# Fitting an antibody to the helices of LsrG

How does an antibody grip a surface where small, greasy side chains lie right beside charged ones? The helical site on LsrG, a bacterial protein that modifies the signal autoinducer 2, mixes alanines and leucines with glutamates and lysine. Covering nonpolar surface is usually rewarding, but stripping water from a charge without supplying a partner is costly.

None of these antibodies has been made or tested: all structures and outcomes are computed.

Target sequence: MLIVHCNVHTTPDGVGAFKAASLANAEASRLEPGVEVFELIQSDEDPTVFCLVEHYTDPADLEFHKTQKHYLVWREAVADLMAEPRRTVKYHRV

Starting antibody Fv: VH: EVQLLESGGGLVQPGGSLRLSCAASGFTLSDGYMNWVRQAPGKGLEWVSSIELDGDETYYADSVKGRFTISRDNSKNTLYLQMNSLRAEDTAVYYCAGYPLDTFKEVWGQGTTVTVSS VL: DIQMTQSPSSLSASVGDRVTITCRSSQRISLHLNWYQQKPGKAPKLLIFVAVVLRSGVPSRFRGSGSETDFTLTISGLQPEDSATYYCQQTRVYPETFGGGTKVEIK

A model of the two together, with the target as the first chain:
């Protein structure tokens, strides 16, 4: 089990577009055979702060995810919506 | 610079065959999601076929299923559309389009014209 | 298959006008919708994807809205270079069907 948190800080004007792009990505990603969880969460304190919570059965499933059209579409969609580079952190289940 | 260039169009009789090529430059084709889209003269856009990365999963519009085959040759960085049993309604400009993995921006070729006529 | 119905099929408007084009899908497609602009003799150009995301380099007068089955492309302050045919495309399921197109002409 590989767990990934993709932490994003959007521009103020980018909140709506980021949410839309990430919800579409999450819907499609949940159909991938190696994805157990894929969801977008937003900070209660700061509406520009988001996290994509991703659970993969195997590290190879993350690599497969990165080949998918919905991932590539997401990468293009959010490239200009971030106030700073996204921070991706990997975890394992204990 | 990322580019797609279609070729292989031409005039062909009904029932004939033609193979379209789409040469990719500036990215590795095996690292992307690729499509063929066509447009009949004076008409709208029609999705024809897609090939997905890493399994060569292929999909076809009902209008071409069984007659057209999408494929790729990674050694030549080229996408193909093999068109068999051509009909007058297959007359169109054929575009290749896709999402390169390393640039993640959708790219389109300029199109190649197929005319099916006696 | 998912049918995509665009309206109007054509329209004529003046420079500076607000133009609205609609696209309706026969099934729910969430936000999986693209808008393309096509000028005569050219390949289609992606304007908006994921229903609402403006592609980099596309003028801010273009705006996408909607979700599920009802989608809108709005051009606020129409310019001469916006004379083109516009297509929606659903990308949720194969076949990734296009709408019939909307031709926009400048008066």
């Amino acid at each position: 089990m590989l767990i990934v948190h993709c932490n994003v800080h959007t521009t103020p004007d980018g909140v709506g577009a980021f949410k839309a792009a990430s919800l579409a990505n999450a819907e499609a990603s949940r159909l991938e055979p190696g994805v157990e969880v894929f969801e977008l969460i937003q900070s209660d304190e700061d509406p520009t702060v988001f996290c994509l919570v991703e659970h993969y059965t195997d590290p190879a499933d993350l690599e497969f995810h990165k080949t998918q059209k919905h991932y590539l579409v997401w990468r293009e969609a959010v490239a200009d919506l971030m106030a700073e580079p996204r921070r991706t952190v990997k975890y394992h289940r204990v | 610079e990322v580019q797609l260039l279609e070729s292989g169009g031409g005039l062909v009789q009904p029932g004939g065959s033609l193979r379209l090529s789409c040469a990719a430059s500036g990215f590795t084709l095996s690292d992307g999601y690729m499509n063929w889209v066509r447009q009949a003269p004076g008409k709208g856009l029609e999705w024809v076929s897609s090939i997905e990365l890493d399994g060569d999963e292929t999909y076809y519009a009902d209008s071409v299923k069984g007659r057209f085959t999408i494929s790729r040759d990674n050694s030549k960085n080229t996408l193909y559309l093999q068109m068999n049993s051509l009909r007058a309604e297959d007359t169109a400009v054929y575009y290749c389009a896709g999402y390169p993995l390393d640039t993640f921006k959708e790219v389109w070729g300029q199109g190649t014209t197929v005319t099916v006529s006696s | 298959d998912i049918q995509m119905t665009q309206s109007p099929s054509s329209l004529s408007a003046s420079v500076g006008d607000r133009v609205t084009i609609t696209c309706r899908s026969s099934q729910r497609i969430s936000l999986h919708l693209n808008w393309y602009q096509q000028k005569p003799g050219k390949a289609p150009k992606l304007l908006i994807f994921v229903a609402v995301v403006l592609r980099s380099g596309v003028p801010s007068r273009f705006r996408g809205s909607g979700s599920e089955t009802d989608f809108t492309l709005t051009i606020s302050g129409l310019q001469p270079e916006d004379s083109a045919t516009y297509y929606c495309q659903q990308t949720r399921v194969y076949p990734e069907t296009f709408g019939g197109g909307t031709k926009v002409e400048i008066k």

HC and LC mark the binder's heavy and light chains, each numbered sequentially. Each candidate is compared with the reference, the best design so far.

## LC F49D and LC E96N

Would these edits hurt how the binder sticks to the target? Result: yes, they are predicted to hurt badly, and both are dropped.

In the reference, framework residue LC Phe49 lies against target Val73, Glu76 and Ala77, while LC Glu96 forms a salt bridge with target Lys69. The candidate cannot be placed reliably. Putting an acid near Glu76 and removing Lys69's countercharge are both plausible causes.

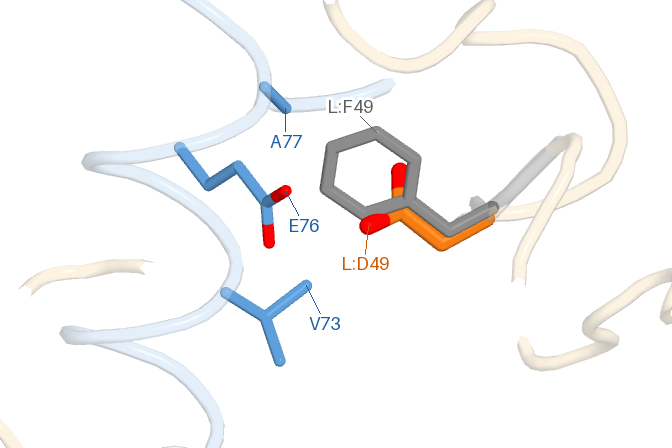
LC F49D, overlaid on the earlier pose near target Val73, Glu76 and Ala77, with the old side chain gray, the new orange and the target's residues blue. Dashes in these pictures mark polar contacts in a single prediction; some don't hold up in repeat predictions, and the text doesn't count them.

## HC L101V and LC L31Y

If we make these edits, do we lose affinity? Result: no, we are predicted to gain it, and this becomes the reference.

The smaller HC Val101 still touches target Leu72, and LC Tyr31, in CDR-L1, inherits leucine's contact with target Ala20. At target Thr67, a hydrogen bond from HC Asp54 replaces packing by HC Leu53. A broad ring may cover the small alanine better, though either edit could be responsible.

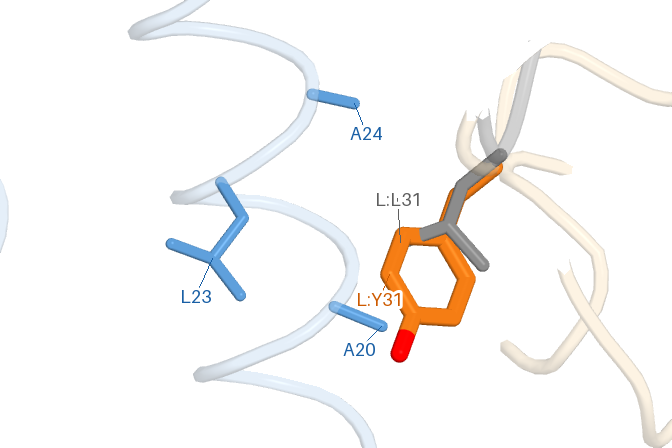
LC L31Y beside target Ala20, Leu23 and Ala24.

## HC D31Y and HC F104A

Does this pair reduce affinity for the target? Result: no, computed affinity seems steady, and the reference stands.

HC residue 31 touches target Thr67 either way. Trimming HC Phe104 in CDR-H3 gives up its packing on target Leu72 and Arg75, while the HC Val101 backbone gains a hydrogen bond to Arg75. The ring may be dispensable, or its loss offset.

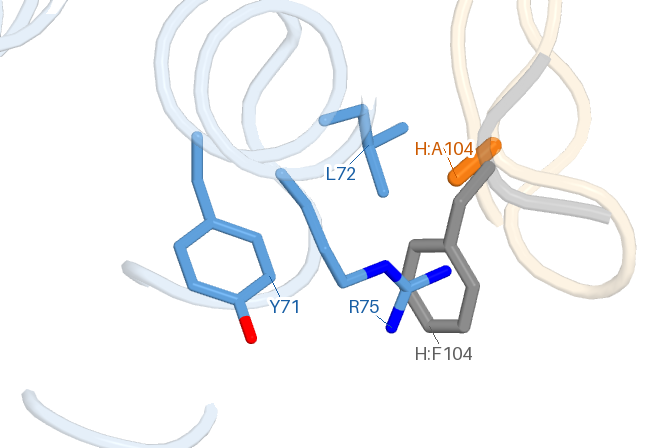
HC F104A beside target Tyr71, Leu72 and Arg75.

## LC Y31Q

How does this edit affect the thermodynamic favourability of binding? Result: it goes down in the model, so tyrosine stays.

Glutamine still reaches target Ala20, but a flexible, polar side chain probably covers a methyl group less well than a ring does. Elsewhere, HC Asp54 lets go of target Thr67 and HC Phe104 leaves target Leu72.

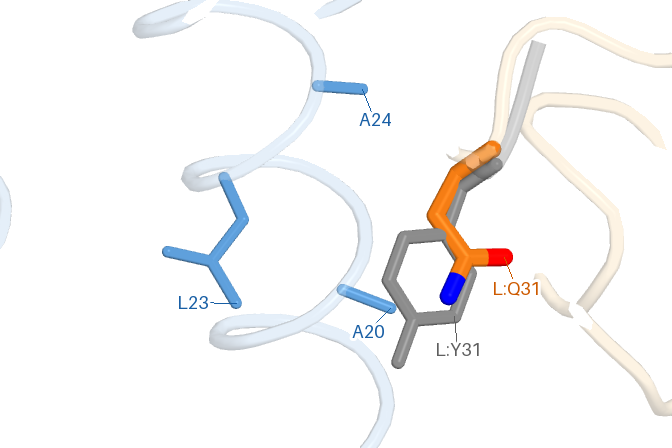
LC Y31Q beside target Ala20, Leu23 and Ala24.

## LC R92Y

Would this edit weaken the binder's hold? Result: no, it likely has no real effect on predicted binding, and it is set aside.

This CDR-L3 position trades a salt bridge with target Glu27 for a hydrogen bond. LC Arg28 takes over the salt bridge, while LC His32 loses its own hydrogen bond to Glu27. The exchanges may simply cancel.

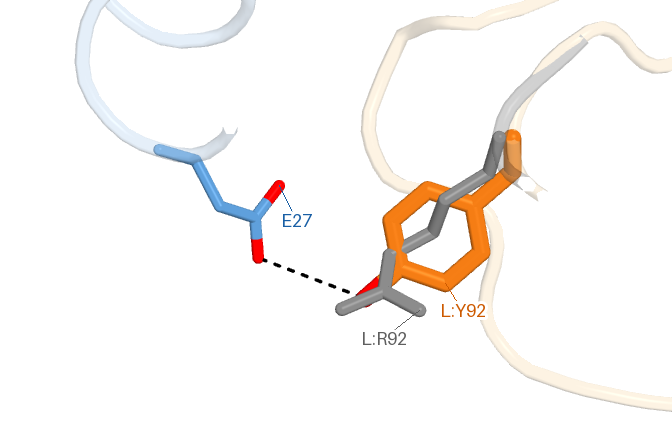
LC R92Y beside target Glu27.

## HC D54V and LC H32F

If we make these edits, do we lose affinity? Result: no, the model expects a gain, and both join the reference.

HC Val54, in CDR-H2, gives up aspartate's hydrogen bond to target Thr67 but still packs there and on target Phe64. LC Phe32 extends histidine's contact with target Ala24 to Ala28, and LC Ser30 takes over hydrogen bonding to target Glu27. Both edits put nonpolar groups against largely nonpolar surface, a plausible shared benefit.

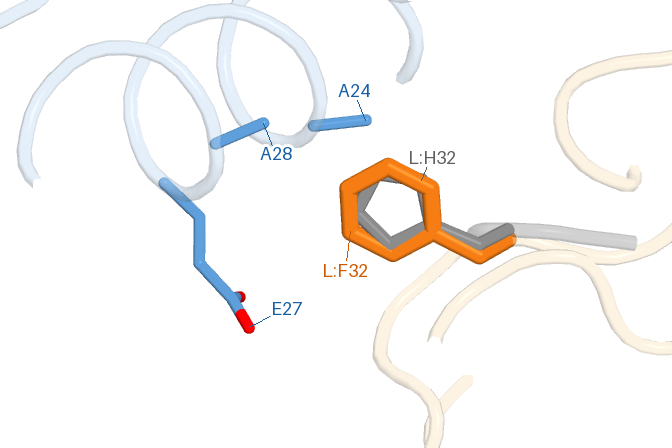
LC H32F beside target Ala24, Glu27 and Ala28.

## LC Y31S and LC F32I

Does this pair reduce affinity? Result: yes, predicted affinity decreases, and neither edit is kept.

LC Ser31 loses hold of target Ala20, and LC Ile32 keeps target Ala24 but misses Ala28. The shorter side chains apparently leave this helix underused, despite a new hydrogen bond from the LC Thr91 backbone to target Lys69.

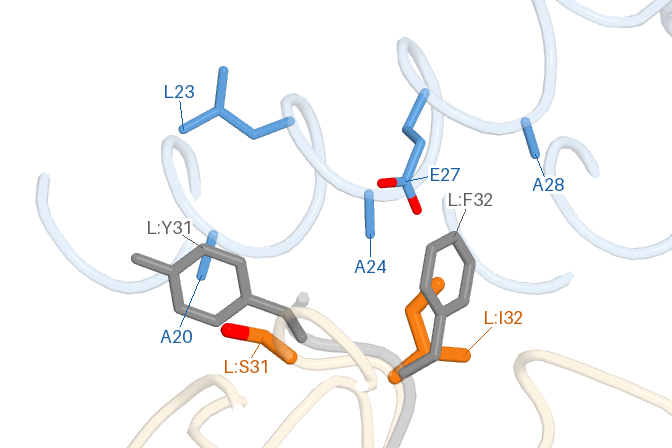
LC Y31S and F32I beside target Ala20, Ala24 and Ala28.

## LC S56A

How does binding favourability respond to this edit? Result: it is essentially unaffected in the model, and serine stays.

Both side chains only graze target Asp80, so the hydroxyl probably contributes little here.

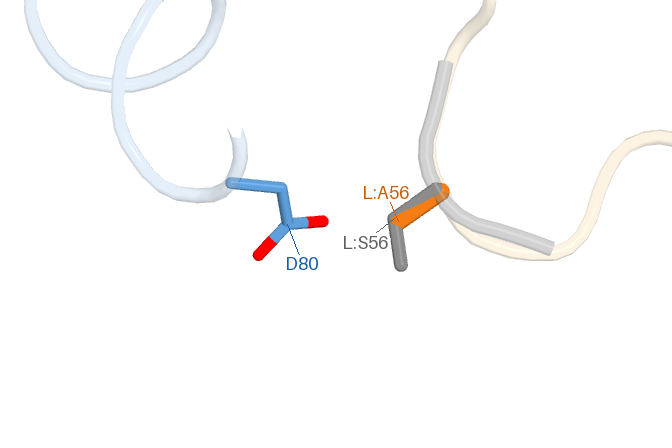
LC S56A beside target Asp80.

## LC Y31F and LC F49S

Would these edits hurt binding? Result: yes, they are predicted to hurt greatly, and both are discarded.

LC Phe31 preserves the contact with target Ala20. LC Ser49, however, abandons target Val73 and Glu76 and only brushes Ala77. That lost packing is the likelier cause, although the missing tyrosine hydroxyl is not tested separately.

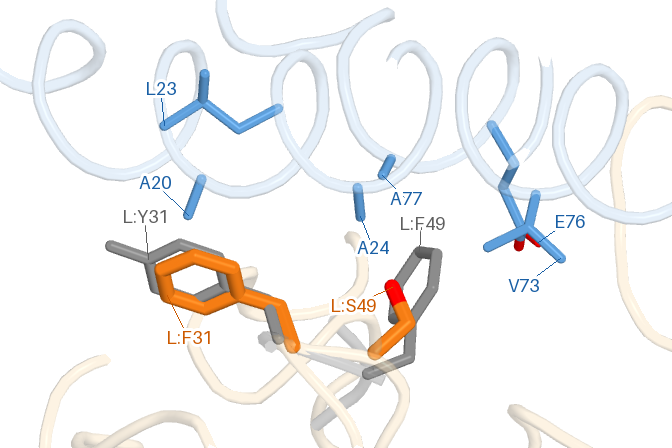
LC Y31F and F49S with target Ala20, Val73, Glu76 and Ala77.

## HC K105R and LC Y31I

If we make these edits, do we lose affinity? Result: yes, modelled affinity falls, and the reference stands.

HC Arg105 rests on target Glu76 as lysine did. LC Ile31 touches target Ala24 as well as Ala20, while HC Phe104 slips off target Leu72. Isoleucine may be a poor substitute for the ring despite its extra contact, but arginine could share the blame.

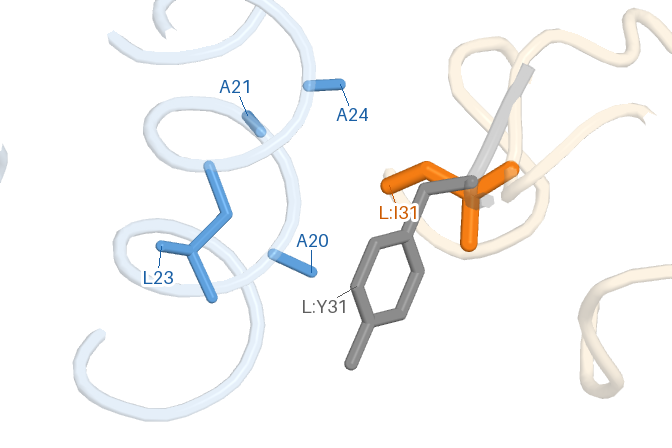
LC Y31I beside target Ala20 and Ala24.

## HC Y33P and LC E96T

Does this pair reduce affinity? Result: yes, predicted affinity drops sharply, and both are rejected.

Both positions serve target Lys69. HC Pro33 still touches it, as tyrosine did, but LC Thr96 loses the salt bridge. An unpartnered lysine may be costly, and proline could also strain CDR-H1.

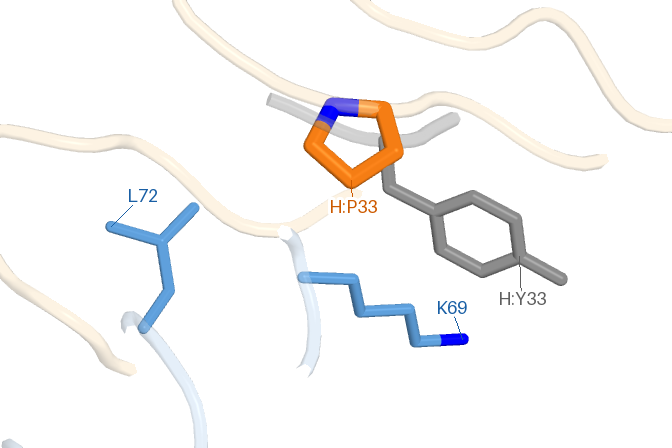
HC Y33P beside target Lys69 and Leu72.

## HC D31E

What does this edit do to binding favourability? Result: the computed value is about the same, so aspartate stays.

The longer acid keeps the same charge and the same contact with target Thr67, suggesting an undemanding position.

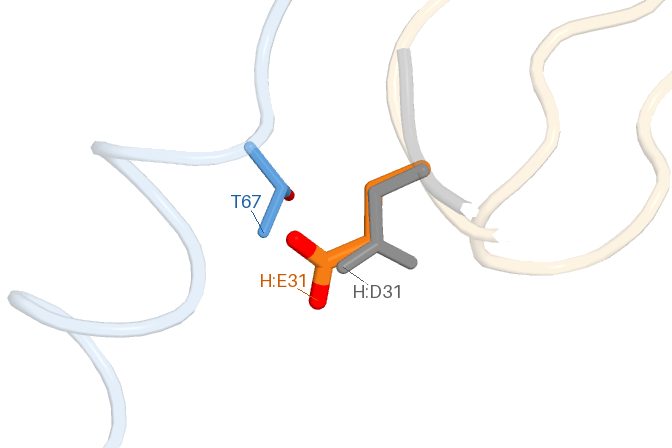
HC D31E beside target Thr67.

## HC G32L and LC V53I

Would these edits loosen the binder's grip? Result: yes, they are predicted to, and neither is kept.

LC Ile53 adds target Ala17 to valine's contact with Ala77. HC Gly32 skims target Thr67 and Leu72, but leucine finds no lasting contact. HC Tyr99 and Phe104 also lose packing on target Glu76 and Leu72, respectively, so the added bulk may disturb CDR-H3.

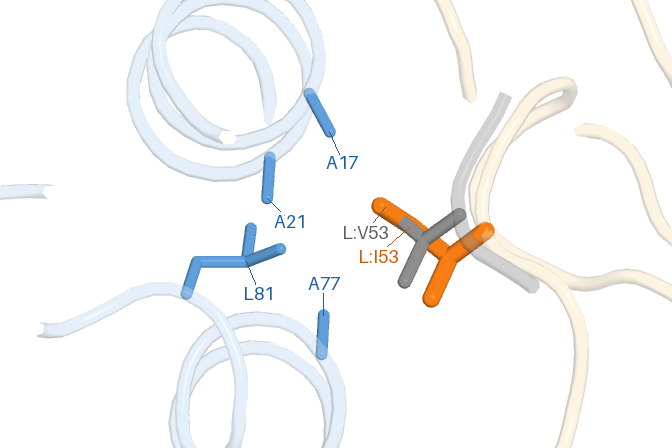
LC V53I beside target Ala17 and Ala77.

## HC Y33N and LC Y31R

If we make these edits, do we lose affinity? Result: yes, it is expected to fall, and both tyrosines stay.

HC Asn33 still meets target Lys69, and LC Arg31 still meets target Ala20. The contacts alone don't explain the decline, though both edits replace a flat packing surface with a more polar group.

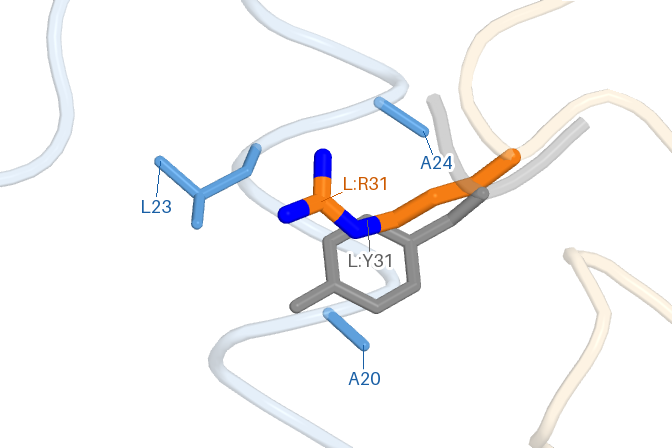
LC Y31R beside target Ala20, Leu23 and Ala24.

## LC R92Y

Does this edit reduce affinity now that the reference carries HC Val54 and LC Phe32? Result: no, predicted affinity increases, and it joins the reference.

Again a hydrogen bond replaces the salt bridge to target Glu27. This time there is no LC His32 hydrogen bond to forfeit, which may explain the difference. An edit's value can depend on its neighbours.

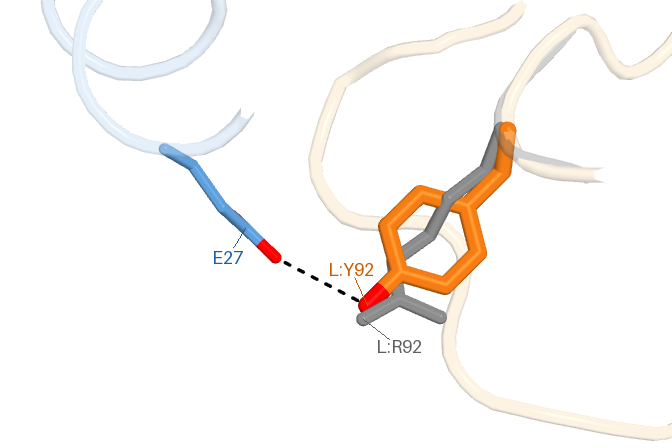
LC R92Y beside target Glu27.

## HC Y99Q and LC I29V

How do these edits affect binding favourability? Result: it is predicted to hold level, and the reference is unchanged.

HC Gln99 packs less on target Glu76 but keeps tyrosine's hydrogen bond to it and the contacts with target Leu72 and Val73, which may suffice. LC residue 29 has no stable target contact in either form.

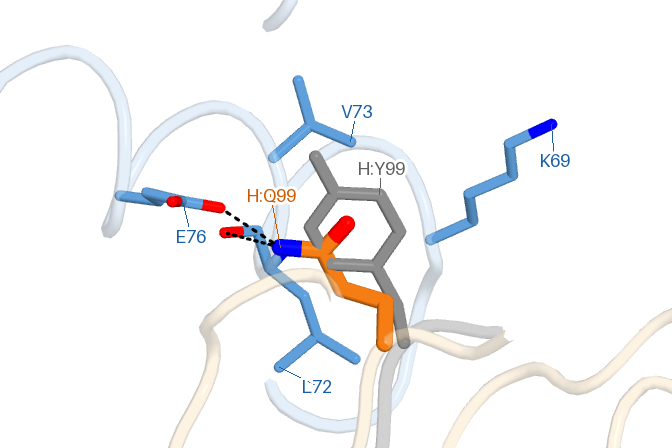
HC Y99Q beside target Leu72, Val73 and Glu76.

## HC G32I and LC F32L

Would these edits hurt binding? Result: yes, the model says so, and both are dropped.

HC Ile32 loses glycine's faint contacts with target Thr67 and Leu72. LC Leu32 holds target Ala24 but not Ala28, and LC Ser30's hydrogen bond to target Glu27 disappears. As with isoleucine at LC 32, greasiness without the ring's reach seems insufficient, though the HC edit may contribute.

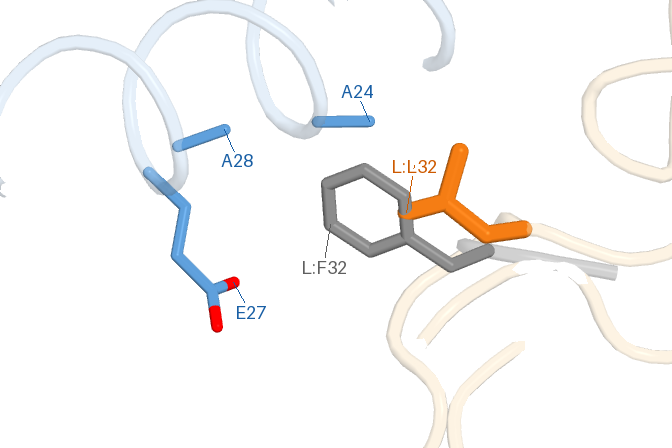
LC F32L beside target Ala24, Glu27 and Ala28.

## What LsrG wants from a binder

The best design carries HC D54V and L101V with LC L31Y, H32F and R92Y, and is predicted to bind far better than the start.

Final sequence: VH: EVQLLESGGGLVQPGGSLRLSCAASGFTLSDGYMNWVRQAPGKGLEWVSSIELVGDETYYADSVKGRFTISRDNSKNTLYLQMNSLRAEDTAVYYCAGYPVDTFKEVWGQGTTVTVSS VL: DIQMTQSPSSLSASVGDRVTITCRSSQRISYFLNWYQQKPGKAPKLLIFVAVVLRSGVPSRFRGSGSETDFTLTISGLQPEDSATYYCQQTYVYPETFGGGTKVEIK

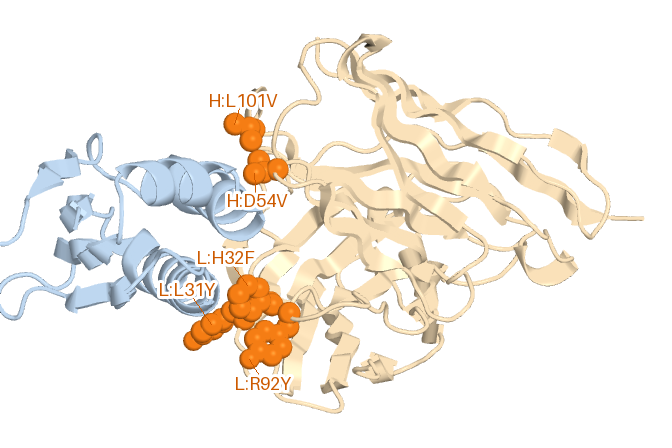
The final complex, with the target pale blue, the binder pale orange and side chains that differ from the start as orange spheres.

The predictions favour aromatic rings over the target's alanines: LC Tyr31 on Ala20 and Leu23, LC Phe32 on Ala24 and Ala28, and LC Phe49 across Val73, Glu76 and Ala77. Compact valines fit at HC 54, against target Phe64 and Thr67, and HC 101, against target Leu72.

They also favour partners for the target's charges. Lys69 has LC Glu96 and HC Tyr33. Glu27 has LC Arg28, Ser30 and Tyr92. Glu76 has LC Arg55 and a hydrogen bond donor at HC 99. HC 31 and LC 56 appear tolerant.

The models argue against losing the rings at LC 31, 32 and 49, removing the acid at LC 96, or adding bulk at HC 32. Most of these warnings come from paired edits, so each position's share remains uncertain.